The target is the heme-degrading monooxygenase HmoA from Bacteroidota: MKMITLWCMLLFGSSSLPEKYVVEIIRYKVPADQQKDFEAAYAEGGKSLKASPYCLHYEVIHGIEEPEKYIVRIHWTSKEDHEKLFRQSAAFRSFFKEVRPFFDNIEEMKHYDQTSISWTK

The starting design is a minibinder of 68 residues: SQEERRLAAEIARLKRLIKRLMARVAEIKANMPGTEEGAALEEEVEDKMMKAAYDYYETFDLYQEAVQ

Co-folded model of the target and the binder:
């Protein structure tokens, strides 16, 4: 009883700890005549990312200076959750089915830790 | 290094395998639409493709670590 009560008080006292996530950056090179299909694939594949409990955010951005380049930014609960749990999930199967036509267009896939340095206007 | 070259070769092999399996799914859909046999073949190929995709991403992660 006393140990459980103390433990609960410690948990409540620490409930404001910062959430940690990992950022995945996927760089694609997509020829101009495939870009409409690429964006459509990620719009549909994004539904599978949204359904996963391991995905916290995704966005797809298109290069201005390099118009064949795309970045897909995905926030995962952790690198291990992405690599082990998501990749063994039904959500991954659905996601891969949508984006796999562009599998050969991937130039880079890397994970980054968040830092405390950020600002949003 | 020899490990980097081995992992790069495995990545290339898995890419070719995945592309061949995607072509196989397309072929089954074109030749056997709406049949139970076609659906069963597609599911078998999809299962093989997901195994290959999992292996590809694991190999790619190992490669990224080896080049650091």
């Amino acid at each position: 009883m006393k140990m459980i009560t103390l433990w609960c008080m410690l948990l409540f006292g620490s409930s404001s700890l910062p959430e940690k996530y990992v950022v995945e950056i996927i760089r694609y090179k997509v020829p101009a005549d495939q870009q409409k299909d690429f964006e459509a694939a990620y719009a549909e594949g994004g539904k599978s990312l949204k359904a996963s409990p391991y995905c916290l955010h995704y966005e797809v951005i298109h290069g201005i200076e390099e118009p064949e380049k795309y970045i897909v930014r995905i926030h995962w609960t952790s690198k291990e959750d992405h690599e082990k749990l998501f990749r063994q999930s039904a959500a991954f199967r659905s996601f891969f089915k949508e984006v796999r036509p562009f599998f050969d267009n991937i130039e880079e896939m890397k994970h980054y830790d968040q830092t405390s340095i950020s600002w949003t206007k | 290094s020899q490990e980097e070259r081995r992992l790069a070769a495995e990545i290339a092999r898995l890419k070719r395998l995945i592309k061949r399996l995607m072509a196989r799914v397309a072929e089954i859909k074109a030749n056997m639409p709406g049949t139970e046999e076609g659906a069963a073949l597609e599911e078998e190929v999809e299962d093989k493709m997901m195994k290959a995709a999992y292996d590809y991403y694991e190999t790619f992660d190992l490669y990224q670590e080896a080049v650091q």

The binder lays two helices across a site where the target's Phe92, Phe96, Phe103 and Met109 form a hydrophobic patch. Around it lie the target's basic Arg87, Arg93, Lys97 and Arg100 and its acidic Glu83 and Asp104.

All structures and effects here are computed rather than measured, with each effect resting on how a structure prediction model rates the interface. Each candidate is compared with its parent, the best design so far.

## Positions 18 and 58

What happens with I18D in the first helix and E58W in the second? Predicted binding is greatly reduced. The binder's Ile18 rests against the target's Phe103, whereas aspartate pairs with target Arg100, which loses its salt bridge to binder Glu46. Position 58 only grazes the target either way, so a charge beside the hydrophobic patch is the likelier cause.

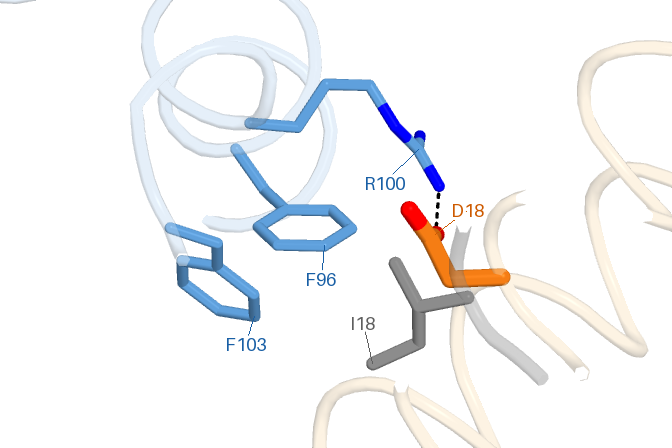
I18D, with the old side chain in gray, the new one in orange and the target's Phe96, Arg100 and Phe103 in blue. In every panel, a dashed line is a polar contact in that particular model; the description keeps to bonds found in a majority of the models.

## Glycine at 53

How does A53G, in the second helix, fare? It is predicted to bind more weakly. Alanine's methyl group sits against the target's Phe92 and Phe96, while glycine hardly reaches Phe96. Removing the methyl probably leaves a gap, and glycine may also loosen the helix.

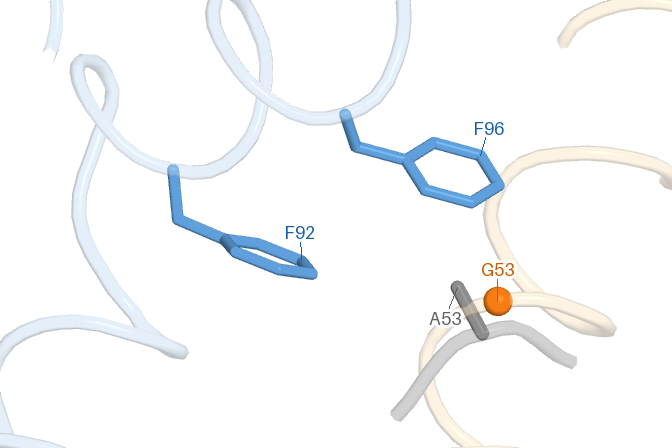
A53G beside the target's Phe92 and Phe96.

## Glutamine at 22, threonine at 46

What do M22Q and E46T, one in each helix, do together? Computed binding goes down sharply. Glutamine keeps methionine's contact with the target's Arg100, but threonine gives up glutamate's salt bridge to that arginine and lies against target Arg93 and Lys97. The missing charge pair is a plausible cause, though the mutations are not separated.

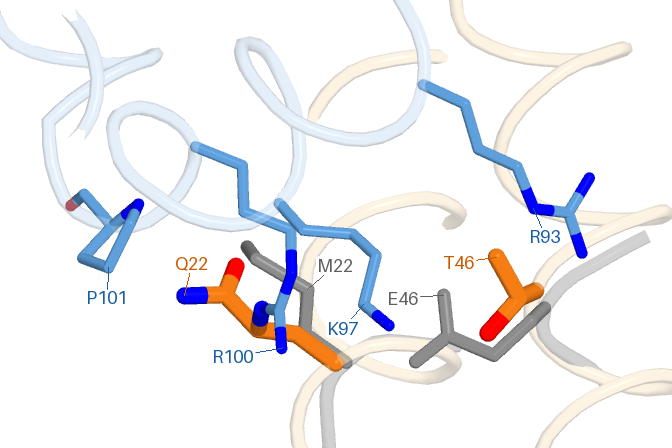
E46T and M22Q with the target's Arg93, Lys97, Arg100 and Pro101.

## Glutamate at 22, tyrosine at 46

And what of M22E with E46Y? The pair brings a large predicted loss. The binder's Tyr46 leans on target Lys97 and has no charge to offer target Arg100. Its Glu22 only skims that arginine, so an acid here apparently cannot stand in for the one at 46.

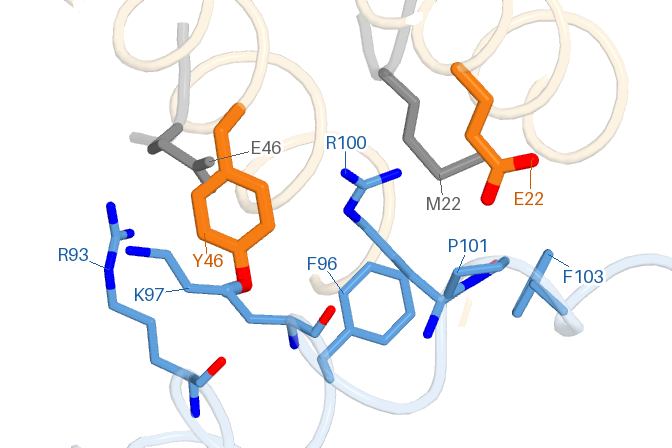
E46Y and M22E near the target's Lys97, Arg100 and Pro101.

## Threonine at 18

What does I18T do on its own? This candidate is predicted to bind much more weakly. Threonine still touches the target's Phe103, but salt bridges from the binder's Lys15 and Glu43 disappear. Threonine branches like isoleucine while being smaller and polar, which suggests that this spot needs a more fully hydrophobic side chain.

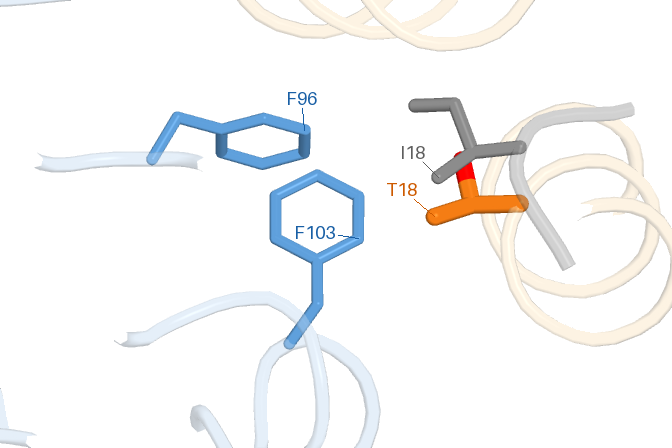
I18T next to the target's Phe96 and Phe103.

## Positions 46 and 56

How does E46T fare alongside Y56V, further down the second helix? Predicted binding is reduced. Valine preserves tyrosine's contact with the target's Phe103, and the binder's Thr46 now hydrogen bonds to target Arg100. A neutral hydrogen bond may be a poor substitute for a salt bridge, although the smaller residue at 56 could contribute.

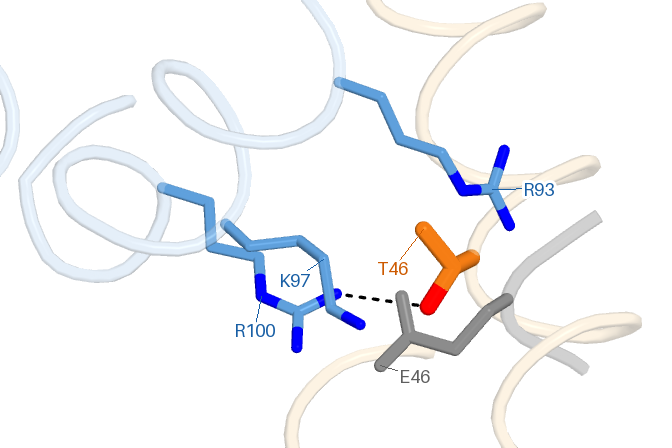
E46T among the target's Arg93, Lys97 and Arg100.

## Positions 43 and 57

What follows from E43D and Y57V in the second helix? Together they are predicted to be deleterious. The binder's Tyr57 spans the target's Arg87, Phe92, Phe96, Phe103 and Met109, of which valine retains only Arg87. The shorter acid at 43 also loses its salt bridge to target Arg93. Either loss of reach could matter.

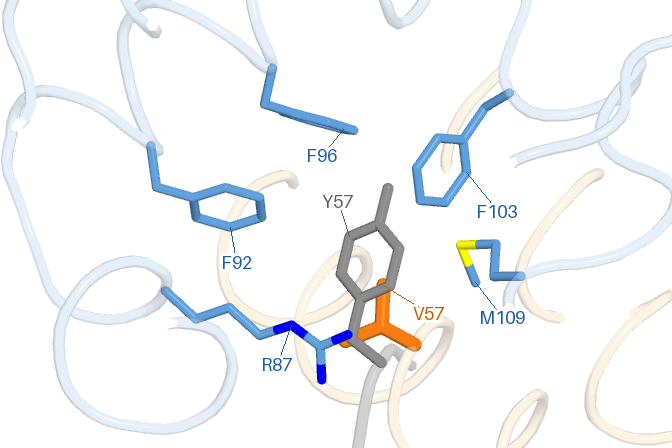
Y57V with the target's Arg87, Phe92, Phe96, Phe103 and Met109.

## Phenylalanine at 25

What is the effect of V25F in the first helix? Computed binding goes down. Both side chains merely brush the target's Arg100, so the ring adds no real contact. Farther away, the binder's Tyr54 lets go of target Gln88, but the local contacts do not explain the result.

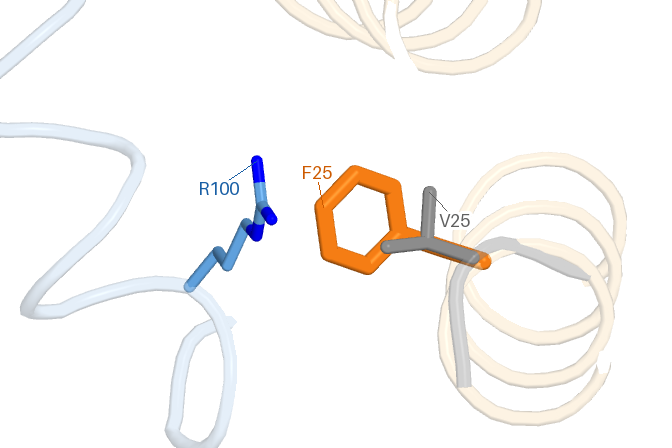
V25F near the target's Arg100.

## Aromatic rings at 49 and 50

How do M49Y and M50F fare in the middle of the second helix? They give a large predicted loss. Tyrosine keeps methionine's contacts and adds a hydrogen bond to target Arg100, while phenylalanine trades target Phe92 for Lys97. The binder's Glu43 loses its salt bridge to target Arg93, and its Glu46 switches from target Arg100 to Lys97. The bulky rings may be disturbing these charge pairs.

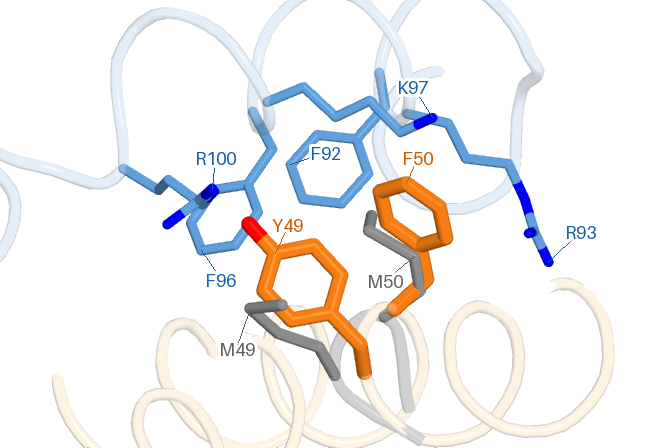
M50F and M49Y with the target's Phe92, Arg93, Phe96, Lys97 and Arg100.

## Positions 18 and 54

What happens when I18G is combined with Y54N in the second helix? Predicted binding is strongly reduced. Glycine all but loses contact with the target's Phe103. Asparagine gives up tyrosine's packing against target Arg87 and Gln88, along with the hydrogen bond to Gln88. Both mutations remove contact surface, so the cost may be shared.

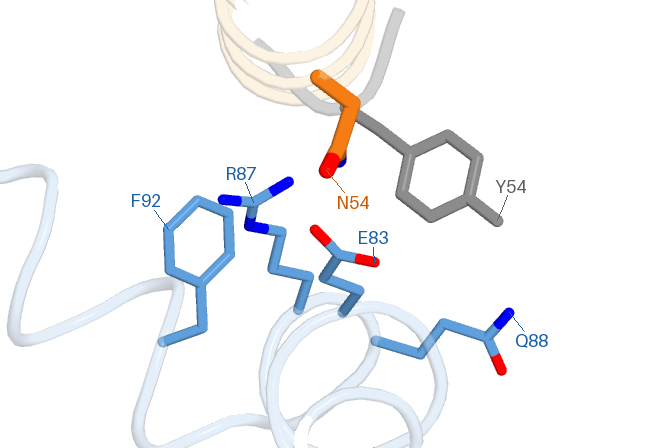
Y54N near the target's Glu83, Arg87, Gln88 and Phe92.

## Tryptophans at 18 and 57

What about I18W with Y57W? The candidate is predicted to bind far more weakly. The binder's Trp18 reaches target Phe96 and Arg100 as well as Phe103, but its Trp57 loses target Arg87, Phe92 and Phe96. The binder's Glu43 and Tyr54 lose contacts too, suggesting that the large rings change how the helices sit.

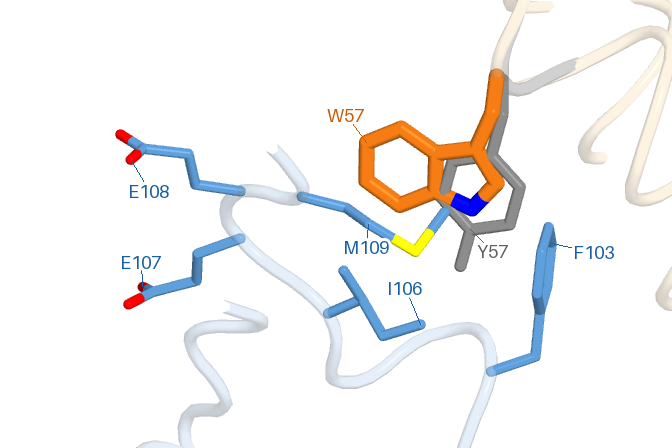
Y57W, with the old binder laid onto the new pose, beside the target's Phe103, Ile106, Glu107, Glu108 and Met109.

## Arginine at 54

What does Y54R do alone? It is predicted to bind more tightly. Arginine stays against the target's Arg87 without tyrosine's contacts to Gln88, and the binder's Lys19 gains a contact with target Phe103. A long, flexible side chain may let the binder settle better, though the contacts offer no clear explanation. Y54R is carried forward in the new parent.

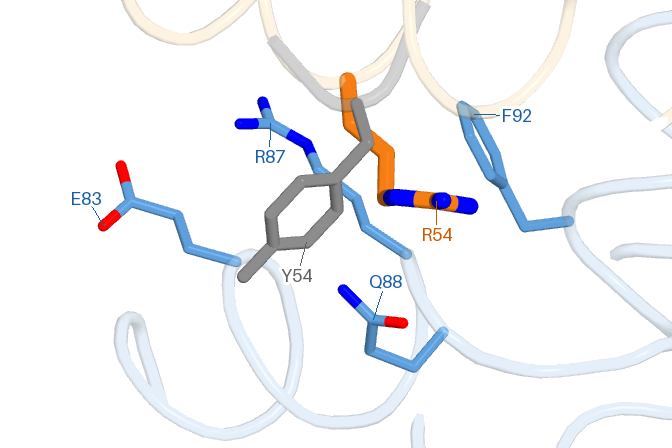
Y54R with the target's Glu83, Arg87, Gln88 and Phe92.

## Positions 60 and 68

How do F60Y, late in the second helix, and Q68W, at the C terminus, fare? Predicted binding is essentially unchanged. Tyrosine adds a hydrogen bond to the backbone of target Met109 but loses phenylalanine's contacts with target Ile106 and Glu108, perhaps an even trade. Position 68 stays at the fringe of the site. The parent is kept.

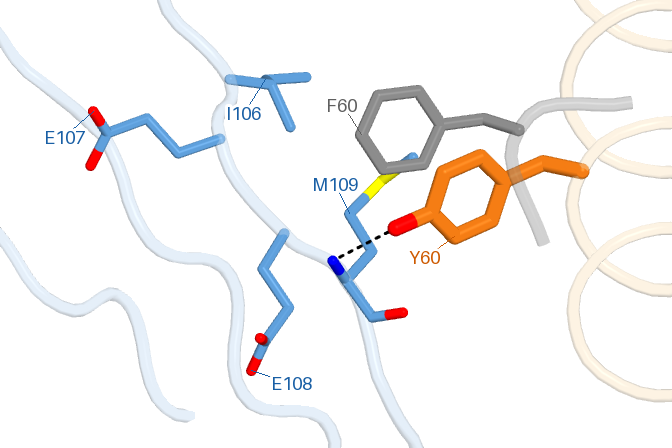
F60Y along the target's Ile106, Glu107, Glu108 and Met109.

## Leucine at 49, threonine at 50

What comes of M49L with M50T? Computed binding goes up. Leucine only lightly meets the target's Phe96 and Arg100, and threonine keeps target Phe92 and Arg93 while releasing Phe96. Meanwhile, the binder's Ile18, Glu46 and Ala53 gain contacts with target Phe96, Lys97 and Phe92, respectively. Shorter side chains may let these neighbors sit closer, but neither mutation can be credited alone. Both join the parent.

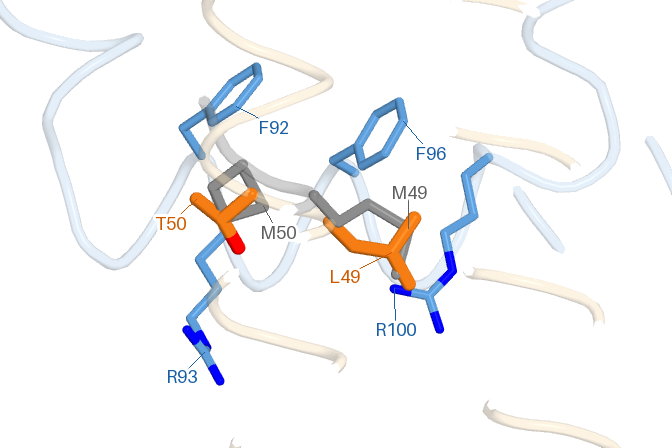
M50T and M49L beside the target's Phe92, Arg93, Phe96 and Arg100.

## Positions 18 and 64

What happens with I18R and, near the end of the second helix, Q64M? The pair is predicted to be strongly deleterious. Arginine forms a salt bridge with target Asp104 but loses target Phe96, and the binder's Lys15 loses its own bridge to Asp104. Methionine drops glutamine's hydrogen bond to the backbone of target Met109. The new charge pair seems only to replace an old one, at the expense of packing.

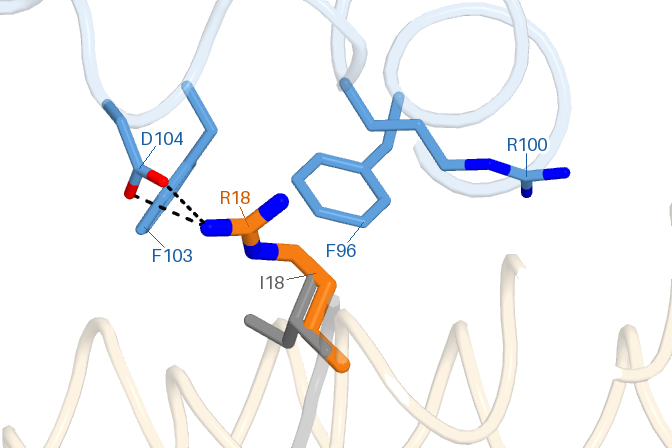
I18R with the target's Phe96, Arg100, Phe103 and Asp104.

## Positions 1 and 33

What do S1N at the N terminus and P33G in the loop between the helices do? They are predicted to be neutral. Neither position has a lasting contact with the target before or after, which probably explains the result. Neither mutation is retained.

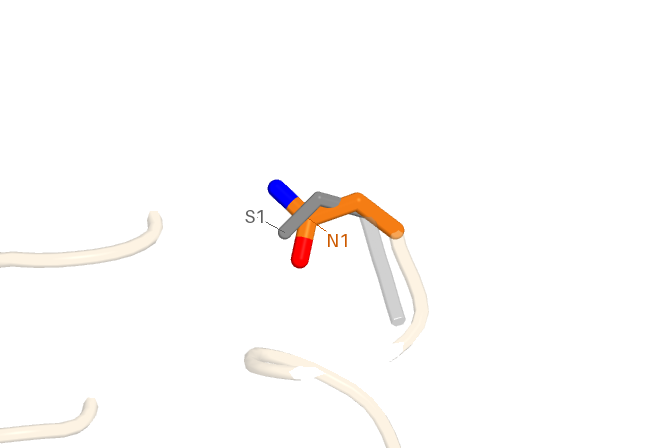
S1N, with no target residue near enough to be drawn.

## Tryptophan at 46

How does E46W fare by itself? Predicted binding is reduced. Tryptophan lies against the target's Lys97 and Arg100 but cannot make glutamate's salt bridge, and the binder's Ile18 loses target Phe96. This single mutation supports the inference that charge is worth more than surface area beside these basic residues.

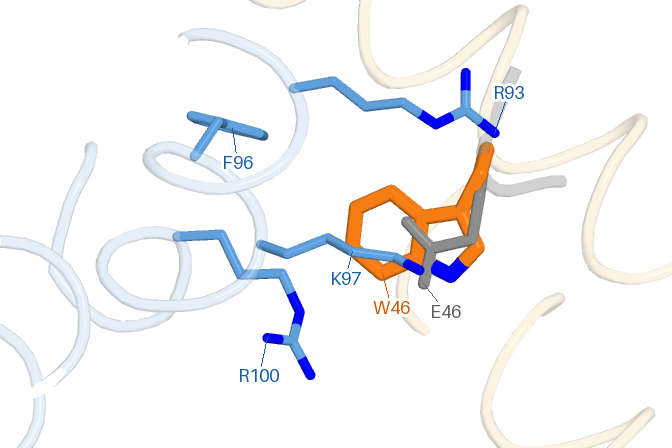
E46W among the target's Arg93, Phe96, Lys97 and Arg100.

## Positions 15 and 61

What is the effect of K15T in the first helix with D61E in the second? The result is a predicted gain. Threonine keeps lysine's contact with target Phe103 but drops its salt bridge to Asp104. Glutamate preserves the bridge to target Arg87, while lying near the like charge of target Glu24 as well as Glu83.

These local changes do not explain the gain. It may come from a closer fit along the target's strand, where the binder's Phe60 picks up target Ile106 and Glu107, and its Gln64 picks up target Glu108. Both mutations pass into the parent, their separate contributions unknown.

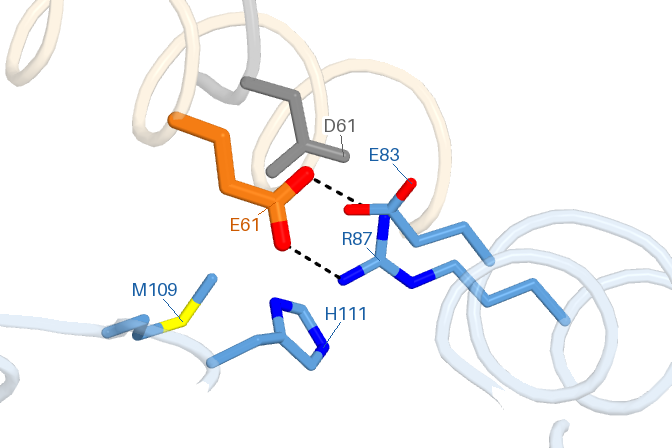
D61E near the target's Glu83, Arg87, Met109 and His111.

## Positions 15 and 46

What do T15W and E46Q do together? Computed binding goes down steeply, and the parent stays. Tryptophan spreads over the target's Pro101, Phe103 and Asp104, while the binder's Lys19 loses its hold on the latter two. Glutamine turns the salt bridge with target Arg100 into a hydrogen bond. Crowding at 15 and lost charge at 46 are both plausible causes.

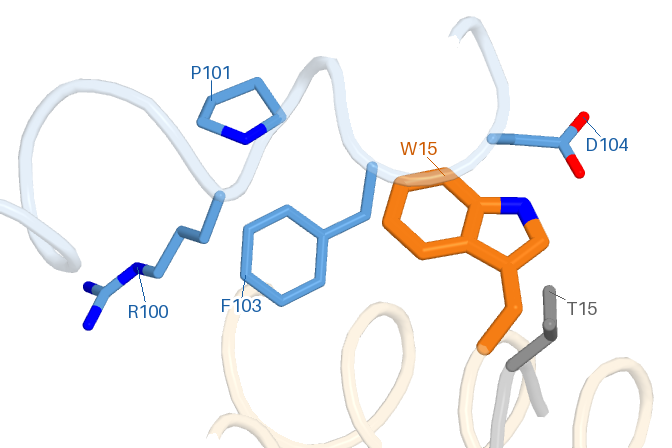
T15W with the target's Arg100, Pro101, Phe103 and Asp104.

## What HmoA wants from a binder

The best design overall carries K15T, M49L, M50T, Y54R and D61E. It has a confidently modelled interface and is predicted to bind much more tightly than the start.

Its sequence is: SQEERRLAAEIARLTRLIKRLMARVAEIKANMPGTEEGAALEEEVEDKLTKAARDYYETFELYQEAVQ

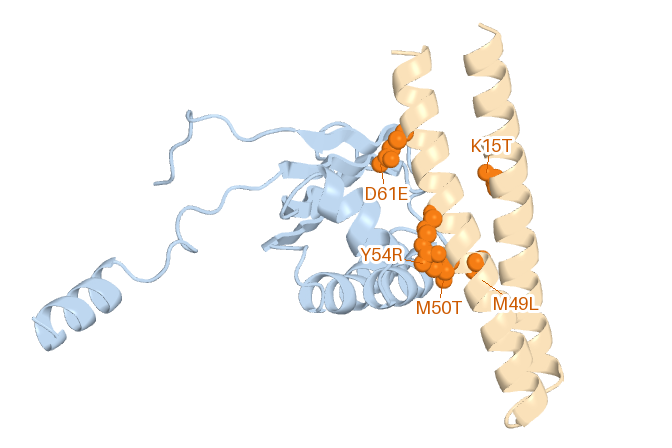
The final complex, with the target in pale blue, the binder in pale orange and the side chains that differ from the start as orange spheres.

The predictions favor a closely fitted hydrophobic center. The binder's Ile18 covers target Phe96 and Phe103, its small Ala53 meets target Phe92 and Phe96, and its Tyr57 stretches from target Arg87 to Met109. Every candidate that replaces the binder's Ile18 shows a large predicted loss, though only threonine is tested alone. Along the target's strand, either phenylalanine or tyrosine appears to suit binder position 60.

Around that center, the predictions favor acids facing the target's arginines: binder Glu43 and Asp47 at target Arg93, binder Glu61 at target Arg87, and binder Glu46 at target Arg100. The last has the most support, since every candidate without it is predicted to bind more weakly. Also favored in the binder are arginine at 54, the compact pair of Leu49 and Thr50, and Thr15 together with Glu61.

The changes to avoid, by these predictions, are a polar or charged residue at 18, glycine at 53, a neutral residue at 46, and added aromatic bulk at 25 or at 49 and 50 together. Tryptophan at 15, 18 or 57 is suspect as well, although each appears only alongside another mutation.